Mutations in a nanobody directed at a Mucilaginibacter lipocalin-like protein

The surface covered by the nanobody is a stretch of beta strands and adjoining loops on a lipocalin-like protein from Mucilaginibacter, where charged and hydrophobic side chains lie close together. All structures and binding changes described here are computed, and none has been confirmed by measurement.

Target sequence: MVANEKTADRVIGKWRMYETVDFQNNDDSAAVKCNVCPEVEFSKNYTGFIKSADAGLFYFKWKIDNDALVIHQNKNGQTNDIMNDGNYKLTLFDNIPIKEMSLTDTVRNIKYILSK

Starting nanobody (VHH) sequence: QVQLVESGGGLVQPGGSLRLSCAASGFTNKNYRASWVRQAPGEGFEWVSSINSAGITYDGDSAKGRFTTSRDDAKNTLYLQMSNLQPEDTGVYYCATPVYRLYEDDELSWGQGTQVTVSS

The predicted pose of the binder on its target:
């Protein structure tokens, strides 16, 4: 309970999704960068959104469960998923305050890199 | 293995300027994200600035208006141009970069630091 709540506090806020790394090549990762990066917000009430200039706005619910970030998107008509539903391995780099986190989907071999 | 080496520190008078360098090697991805972090004597770490893989920079409160972060991708080198330095800017300056992996744990790599001393 307390550990999940402390982790949630570190996730809350506005982030930019600066990089998506696709590991499907089994080579050096192919990073996809953005000129206008999606905004990702995690709110205290365990909701959030992803805002993209070309794909629109996607609402989701989230929680921390055993150190994983769990995402469940609302079904409101969006066909272009920037970040899929599922469990993400969460890494936070905020003890040395570089203001980054990574969300790793090992089912799809994708990593999202977010920065404040 | 990612290695980071900071240089360019030294002794300057208040109002002076320094350019710090962070030479990076060992990346498996040619584009990297990096941050400048500093530690004053007896203090914790303070975030100074960051640059992402797209070259967008973000500055901490202490850096705004005085410090400029840049990167030379051809040399794999990160720079911190500091101007109008004050005694409060004294400390050890480190560059730090996350190393992102699919199967192994992500980790933070950082160098040994370079000393900046601002004293009249």
């Amino acid at each position: 309970m307390v550990a999940n709540e402390k982790t949630a506090d570190r996730v809350i806020g506005k982030w930019r999704m600066y990089e998506t790394v696709d590991f499907q090549n089994n080579d050096d990762s192919a990073a996809v960068k953005c000129n206008v990066c999606p905004e990702v917000e995690f709110s205290k009430n365990y909701t959030g959104f992803i805002k993209s200039a070309d794909a629109g706005l996607f609402y989701f619910k989230w929680k921390i469960d055993n150190d994983a970030l769990v995402i469940h998107q609302n079904k409101n008509g969006q066909t272009n998923d920037i970040m899929n539903d599922g469990n993400y391995k969460l890494t936070l780099f905020d003890n040395i305050p570089i203001k980054e986190m990574s969300l790793t989907d090992t089912v799809r071999n994708i990593k999202y890199i977010l920065s404040k | 293995q990612v290695q980071l080496v900071e240089s360019g520190g030294g002794l300057v008078q208040p109002g002076g300027s320094l350019r710090l360098s962070c030479a990076a090697s060992g990346f498996t991805n040619k584009n990297y994200r990096a941050s400048w972090v500093r530690q004053a004597p007896g203090e914790g770490f303070e975030w100074v600035s960051s640059i992402n893989s797209a070259g967008i920079t973000y500055d901490g409160d202490s850096a705004k208006g005085r410090f400029t972060t840049s990167r030379d991708d051809a040399k794999n080198t990160l720079y911190l141009q500091m101007s109008n330095l004050q005694p409060e800017d004294t400390g050890v300056y480190y560059c730090a970069t996350p190393v992102y992996r699919l199967y192994e744990d992500d980790e933070l790599s950082w160098g040994q630091g370079t000393q900046v001393t601002v004293s009249s």

Residues are numbered sequentially along each chain, without an antibody numbering scheme. Mutations always refer to the binder. Each round is built on and compared with the baseline, the best design up to that point.

In round 1, for the p.Tyr100Gln + p.Asp106Ser variant, the interface is predicted to bind far worse, and the baseline stands. Both positions lie in CDR3. Binder Tyr100 rests against target Phe93, Ser102, Lys111 and Ile113 and hydrogen-bonds to target Glu100. Binder Asp106 hydrogen-bonds to target Thr91 and Ser102 and forms a salt bridge with target Lys111. The variant cannot be placed reliably, plausibly because it gives up both a broad ring and a complementary charge.

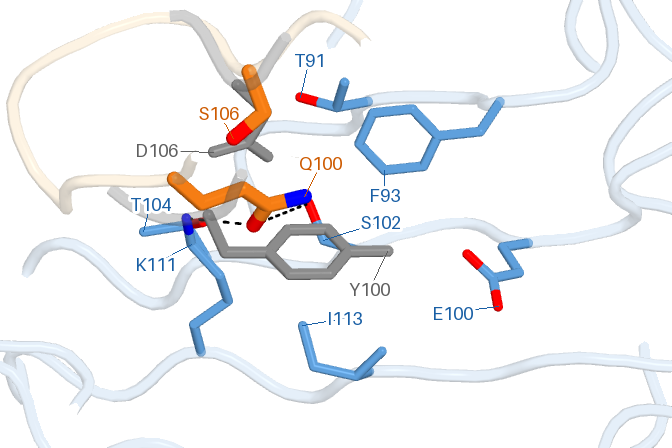
Close-up of p.Tyr100Gln + p.Asp106Ser near target Thr91, Phe93, Glu100 and Lys111, with old side chains gray, new ones orange and target residues blue. These views use one predicted model apiece and draw its polar contacts as dashes; only those that persist from model to model count as bonds in the text.

In round 2, the sequence containing p.Tyr58Phe + p.Tyr100His is predicted to bind far more loosely and is dropped. Binder Tyr58, in CDR2, lies against target Tyr18 and hydrogen-bonds to it, a bond that phenylalanine cannot make without a hydroxyl. Histidine at 100 is shorter and more polar than tyrosine. The binding mode becomes uncertain, and either mutation could be responsible.

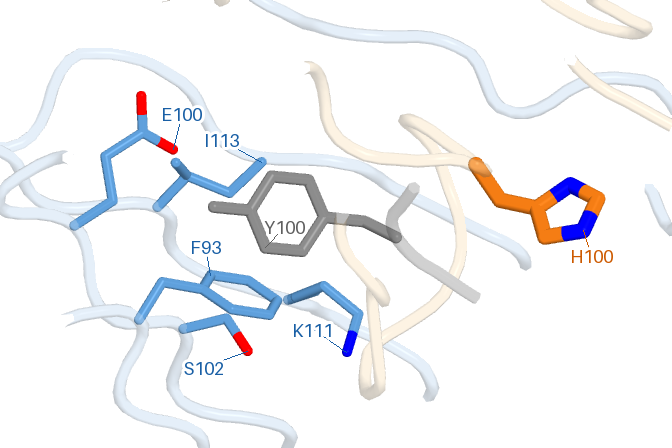
The p.Tyr100His variant laid onto the earlier pose, beside target Phe93, Glu100, Lys111 and Ile113.

In round 3, against the baseline, p.Ala54Leu + p.Asp106His is predicted to leave a much poorer binder and is not kept. Binder Ala54, in CDR2, only grazes target Lys33 and Cys34, whereas histidine at 106 removes the negative charge paired with target Lys111. No dependable pose emerges. The lost charge is a reasonable suspect, although the added bulk at 54 may also matter.

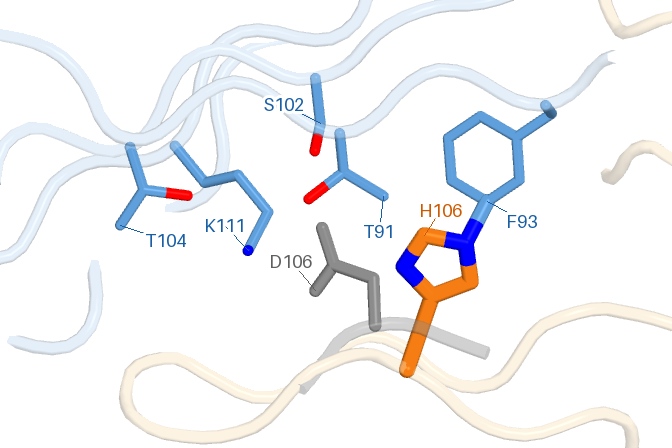
Close-up of p.Asp106His with target Thr91, Phe93, Ser102 and Lys111.

In round 4, the interface of the p.Asn31Arg + p.Arg33Lys + p.Ala54Tyr variant is predicted to bind better, and this becomes the baseline. In CDR1, binder Asn31 had hydrogen-bonded to target Lys33; the longer arginine lies along target Glu19, Val21 and Ala31. Binder Lys33 exchanges the arginine's salt bridges to target Glu19 and Glu100 for a hydrogen bond to target Ser115. Binder Tyr54 leans on target Lys33 and bonds to the backbone of target Cys34. Wider coverage may outweigh the lost salt bridges, but no mutation can be credited alone.

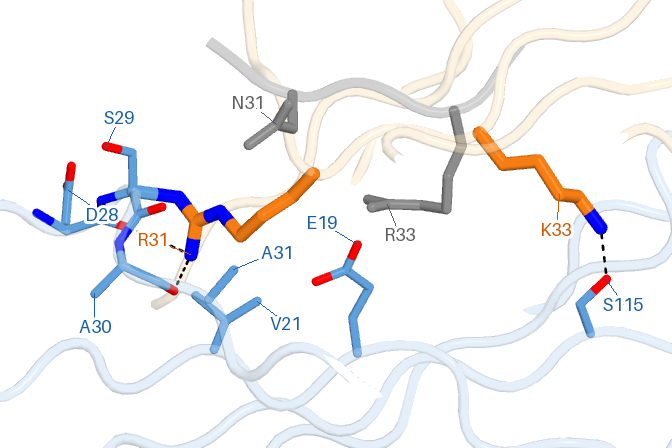
Close-up of p.Asn31Arg + p.Arg33Lys with target Glu19, Val21, Ala31 and Ser115.

In round 5, the sequence containing p.Lys33Asn + p.Tyr58Phe + p.Asp105Tyr is expected to bind far more loosely and is set aside. Binder Asn33 trades the bond to target Ser115 for bonds to target Tyr18 and Glu100. Binder Phe58 loses hold of target Tyr18, and in CDR3, Tyr105 finds no lasting partner where aspartate had paired with target Lys89. The new hydrogen bonds apparently fail to cover these losses.

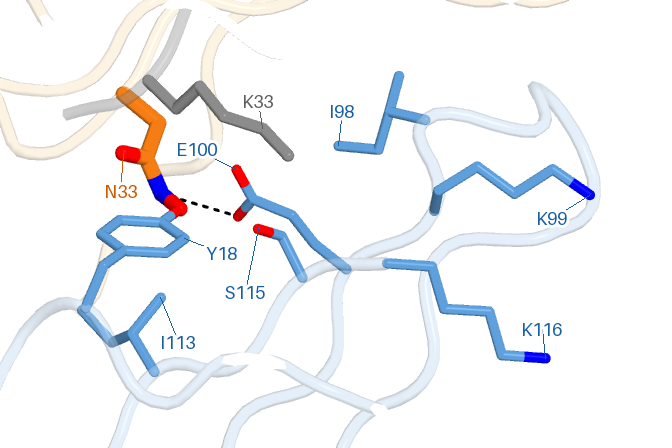
Close-up of p.Lys33Asn with target Tyr18, Glu100 and Ser115.

In round 6, p.Tyr58Leu + p.Tyr100His + p.Leu108Ile is predicted to give a much poorer binder than the baseline, which is retained. Two hydrogen-bonding tyrosines are removed, and binder Leu108, which in CDR3 covers the hydrophobic patch of target Phe93, Ile96 and Ile98, changes its branching. The variant has no trustworthy placement. It alters the same tyrosines as round 2, so little can be concluded about isoleucine.

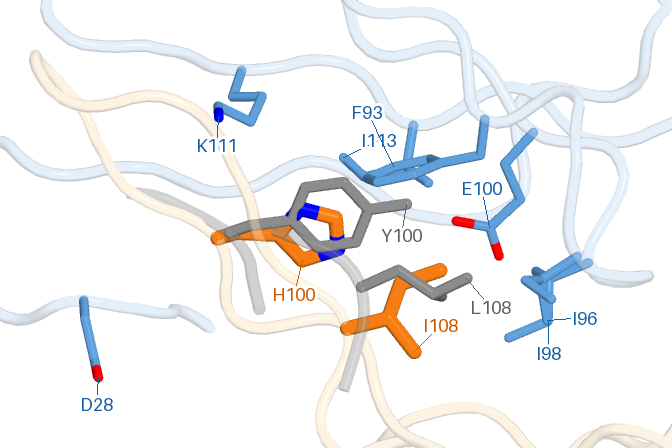
Close-up of p.Tyr100His + p.Leu108Ile with target Phe93, Ile96, Ile98 and Glu100.

In round 7, for the p.Leu102Glu + p.Tyr103Phe + p.Leu108Val variant, the modelled interface binds worse, and the baseline is unchanged. All three sit in CDR3. Binder Glu102 keeps leucine's contacts with target Phe23 and Asn109 and adds a hydrogen bond to the latter, but puts a charge beside an aromatic ring. Binder Phe103 loses tyrosine's faint contacts, and the shorter Val108 no longer reaches target Ile98. Binder framework residues Val37 and Phe45 also leave target Ile96, so weaker hydrophobic packing is a possible cause.

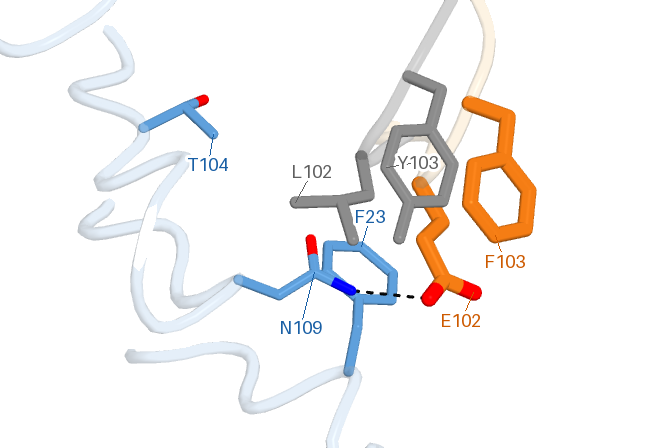
Close-up of p.Leu102Glu + p.Tyr103Phe with target Phe23, Thr104 and Asn109.

In round 8, the sequence containing p.Arg31Asn + p.Lys33Arg + p.Tyr100Thr is predicted to bind far more loosely and is discarded. Its position on the target is unresolved. The first two mutations restore residues that supported a defined pose in the starting design. Suspicion therefore falls mainly on threonine, which is probably too short to span target Phe93, Glu100 and Ile113 as tyrosine does.

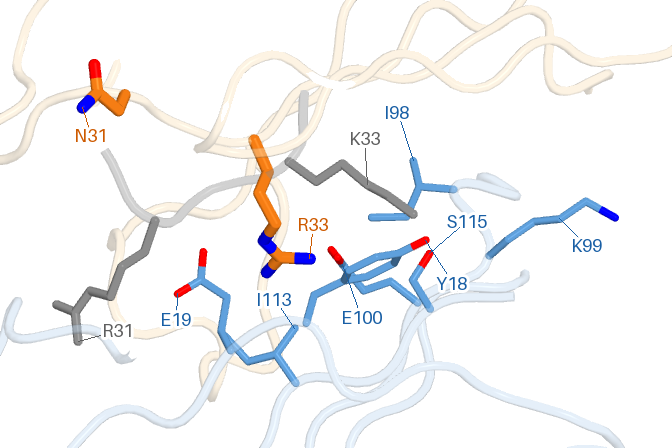
The p.Lys33Arg + p.Arg31Asn variant laid onto the earlier pose, near target Glu19, Glu100 and Ser115.

In round 9, against the baseline, p.Lys30Arg + p.Arg101Tyr is predicted to leave a poorer binder and is not adopted. At CDR1 position 30, lysine has no stable partner and arginine just brushes target Ala31. CDR3 position 101 bonds to target Lys111 through its backbone with either side chain. The pose shifts: binder Lys33 swaps target Ser115 for a salt bridge with target Glu19, and binder Val37 and Phe45 leave target Ile96. The contacts at the mutated sites do not explain the decline.

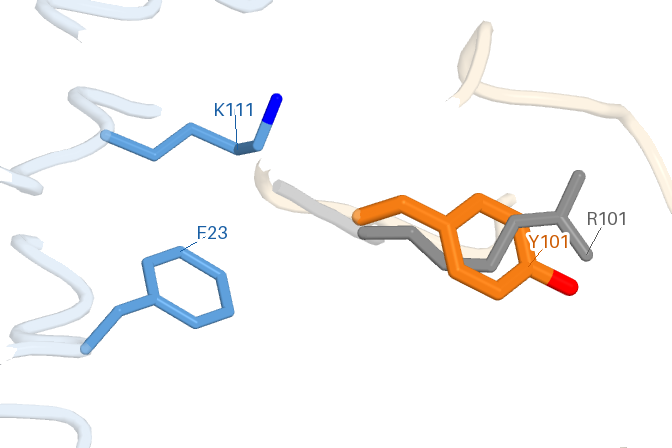
Close-up of p.Arg101Tyr with target Phe23 and Lys111.

In round 10, the interface of the p.Pro98Val + p.Arg101Tyr variant is predicted to bind better, making it the baseline. In CDR3, binder Val98 keeps proline's contact with target Phe93 but not with Ile98, and Tyr101 preserves the backbone bond. As the pose shifts, binder Arg31 gains target Phe23 and a hydrogen bond to the backbone of target Asp22, while binder Val37 moves from target Ile96 to Pro97. Since Tyr101 also appears in round 9, the benefit probably depends on valine, alone or in combination. Removing proline's backbone constraint may let the loop settle differently.

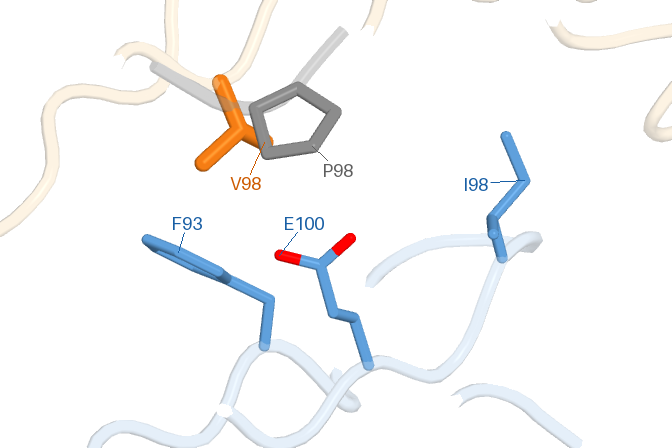
Close-up of p.Pro98Val with target Phe93, Ile98 and Glu100.

In round 11, the sequence containing p.Tyr54Ala + p.Ile56Leu is predicted to bind about as tightly as the baseline, which stays. Binder Tyr54, by now against target Glu19 and Ala31 and bonded to the backbone of target Thr20, gives way to an alanine touching target Ala31 and Lys33. In the same loop, position 56 moves from target Lys33 to Tyr18. Either these contacts contribute little or the changes offset each other.

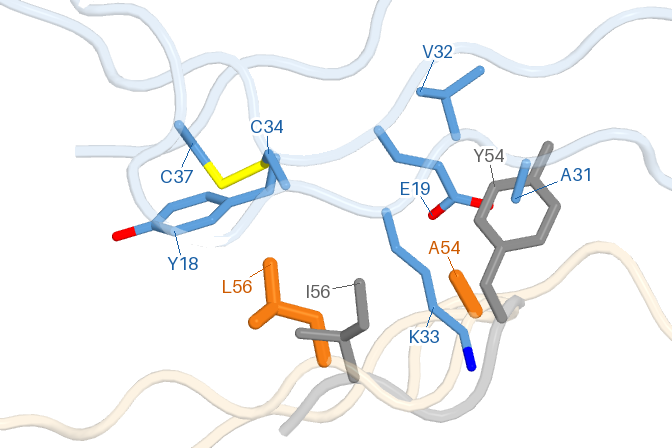
Close-up of p.Tyr54Ala + p.Ile56Leu with target Tyr18, Glu19, Ala31 and Lys33.

In round 12, p.Ser50Pro + p.Tyr100Asp is expected to leave a much poorer binder than the baseline and is rejected. The nanobody adopts a different pose, in which CDR2 Pro50 meets target Ile96 and Pro97, whereas serine had no consistent contact. Binder Asp100 puts a negative charge near target Glu100, formerly the tyrosine's hydrogen-bond partner. Repulsion and the missing ring are likely contributors, though proline may also distort the binder.

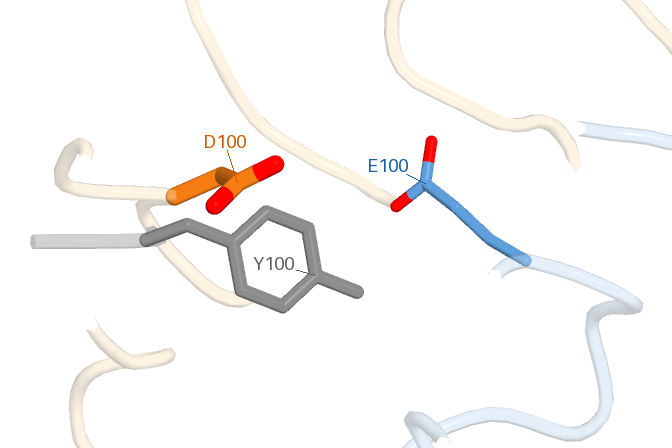
Close-up of p.Tyr100Asp near target Glu100, with the old binder laid onto the new pose.

In round 13, for the p.Lys30Arg + p.Ser53Arg + p.Leu102Phe variant, the interface is predicted to bind far worse, so the baseline holds. Binder Arg30 makes no lasting contact. In CDR2, Arg53 replaces serine's hydrogen bond to target Glu19 with a salt bridge to target Asp28. Binder Phe102 adds target Thr104 to leucine's partners, Phe23, Thr106 and Asn109. However, binder Arg31 and Tyr54 lose their bonds to the target backbone, suggesting that the larger side chains unsettle the surrounding fit.

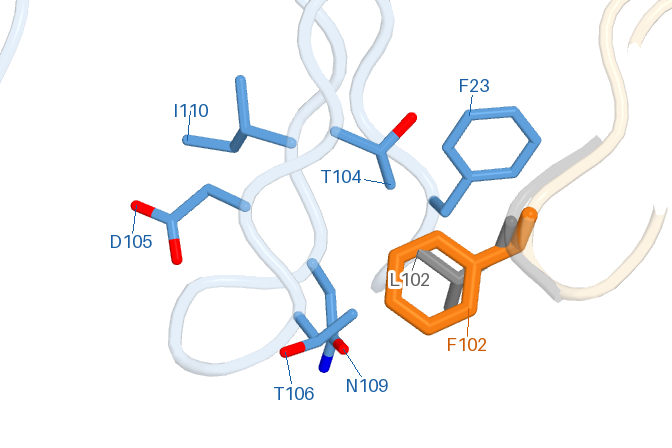
Close-up of p.Leu102Phe with target Phe23, Thr104, Thr106 and Asn109.

In round 14, the sequence containing p.Ser53Gly + p.Tyr54Lys + p.Leu102Phe is predicted to bind more loosely and is not carried forward. Binder Gly53 loses the bond to target Glu19, Lys54 touches target Ala30 in place of tyrosine's partners, and Phe102 again reaches target Thr104. Binder Tyr58 picks up a bond to target Glu19, but Arg31 loses its bond to target Asp22. Bulk at 53 cannot explain this result, which points toward the missing serine hydroxyl, the phenylalanine or the lysine.

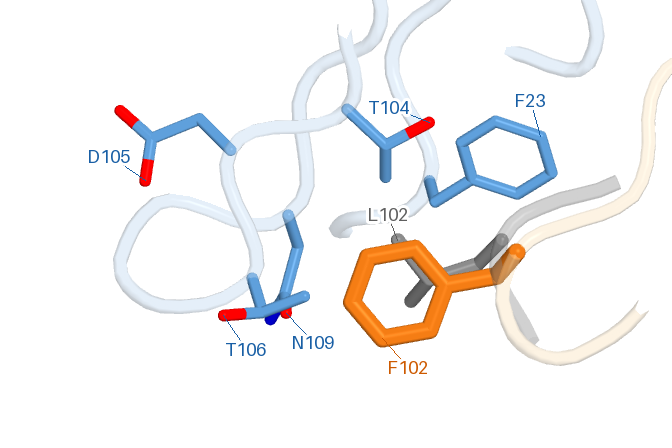
Close-up of p.Leu102Phe among target Phe23, Thr104, Thr106 and Asn109.

In round 15, against the baseline, p.Asn29Ser + p.Ser35Tyr is predicted to leave a better binder, which becomes the new baseline. Both lie in CDR1, where position 29 has no regular target contact before or after. Binder Tyr35 retains serine's contact with target Ile98 and extends far enough to hydrogen-bond to target Glu100. Binder framework Trp110 also gains target Ile98, while Leu108 moves from target Ile96 to Asn95. Tyrosine is the likelier contributor, offering a ring to the hydrophobic residue and a hydroxyl to the acid, although it is not tested alone.

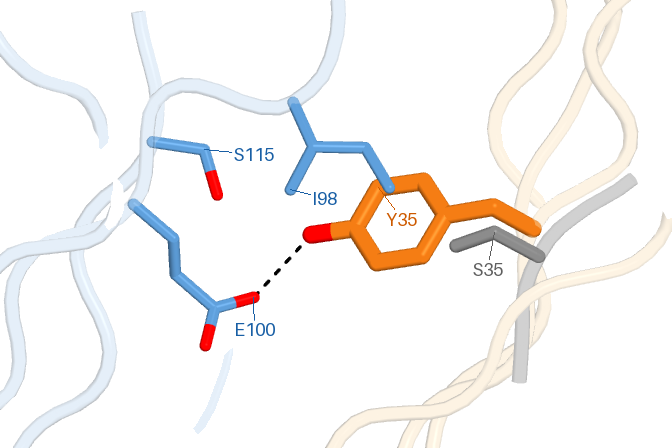
Close-up of p.Ser35Tyr with target Ile98, Glu100 and Ser115.

In round 16, the interface of the p.Tyr35Met + p.Ser53Lys + p.Leu102Tyr variant is predicted to bind far worse, and the baseline remains. Binder Met35 touches target Ile96 and loses the bond to target Glu100. Binder Lys53 abandons target Glu19 for a salt bridge with target Asp28. Binder Tyr102 adds hydrogen bonds to target Asn109 and the backbone of Thr106, evidently without compensating. Aromatic residues at 102 always accompany the loss of Ser53, so their effects cannot be separated.

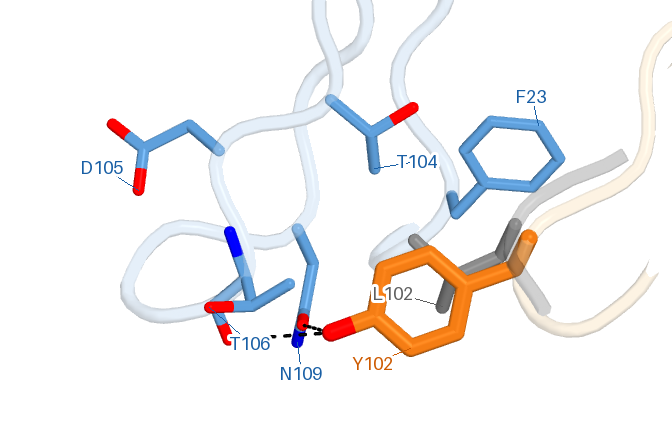
Close-up of p.Leu102Tyr with target Phe23, Thr104, Thr106 and Asn109.

In round 17, the sequence containing p.Lys30Arg + p.Thr57Arg is predicted to bind with essentially unchanged tightness, and the baseline is kept. Binder Arg30 only skims target Asp28, where lysine had no steady partner, and CDR2 position 57 stays out of regular contact with either residue. Side chains at the margin of the interface appear to have little influence here.

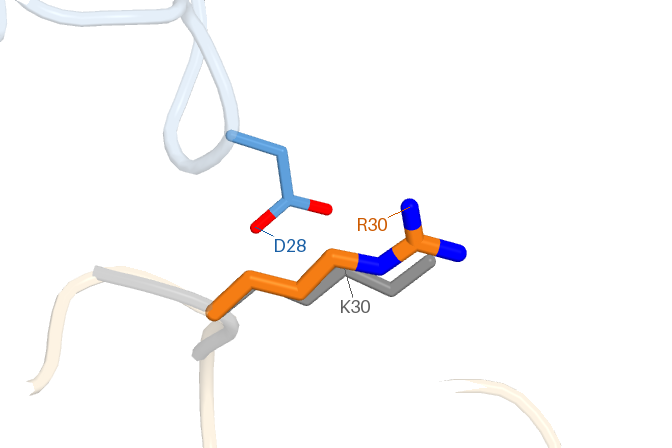
Close-up of p.Lys30Arg with target Asp28.

The best design overall comes from round 15 and carries p.Asn29Ser + p.Asn31Arg + p.Arg33Lys + p.Ser35Tyr + p.Ala54Tyr + p.Pro98Val + p.Arg101Tyr. It is predicted to bind far better than the starting nanobody, and its interface is modelled with confidence.

Final sequence: QVQLVESGGGLVQPGGSLRLSCAASGFTSKRYKAYWVRQAPGEGFEWVSSINSYGITYDGDSAKGRFTTSRDDAKNTLYLQMSNLQPEDTGVYYCATVVYYLYEDDELSWGQGTQVTVSS

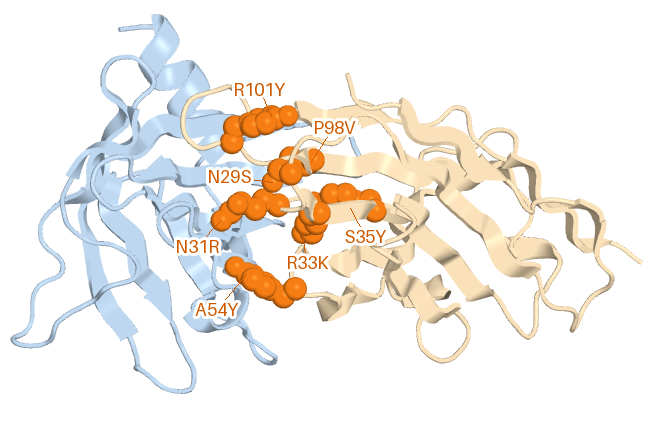
The whole final complex, with the target pale blue, the binder pale orange and side chains that differ from the start as orange spheres.

The predictions favor a binder that presents hydrogen-bond donors to target Glu100: tyrosines at 100 and 35, whose rings also cover nearby hydrophobic residues, supported by a salt bridge from Lys33. They favor aspartates at 105 and 106, opposite target Lys89 and Lys111. Nonpolar side chains suit binder positions 98 and 108 over target Phe93, and leucine suits 102 beside target Phe23, while the framework covers target Pro97 and Ile98. Toward the other end of the site, the preferred binder has a long Arg31 reaching the target backbone, a small hydroxyl at 53 for target Glu19, and tyrosine at 58 against target Tyr18. Positions 30, 54, 56 and 57 appear more tolerant.

Because mutations are tested in groups, these assignments are inferences. The predictions argue against replacing binder Tyr100, Tyr58 or Asp106, bringing negative charge near target Glu100, or trading the Ser53 hydrogen bond for a salt bridge to target Asp28. They also disfavor adding contacts at binder position 102 at the expense of established ones elsewhere.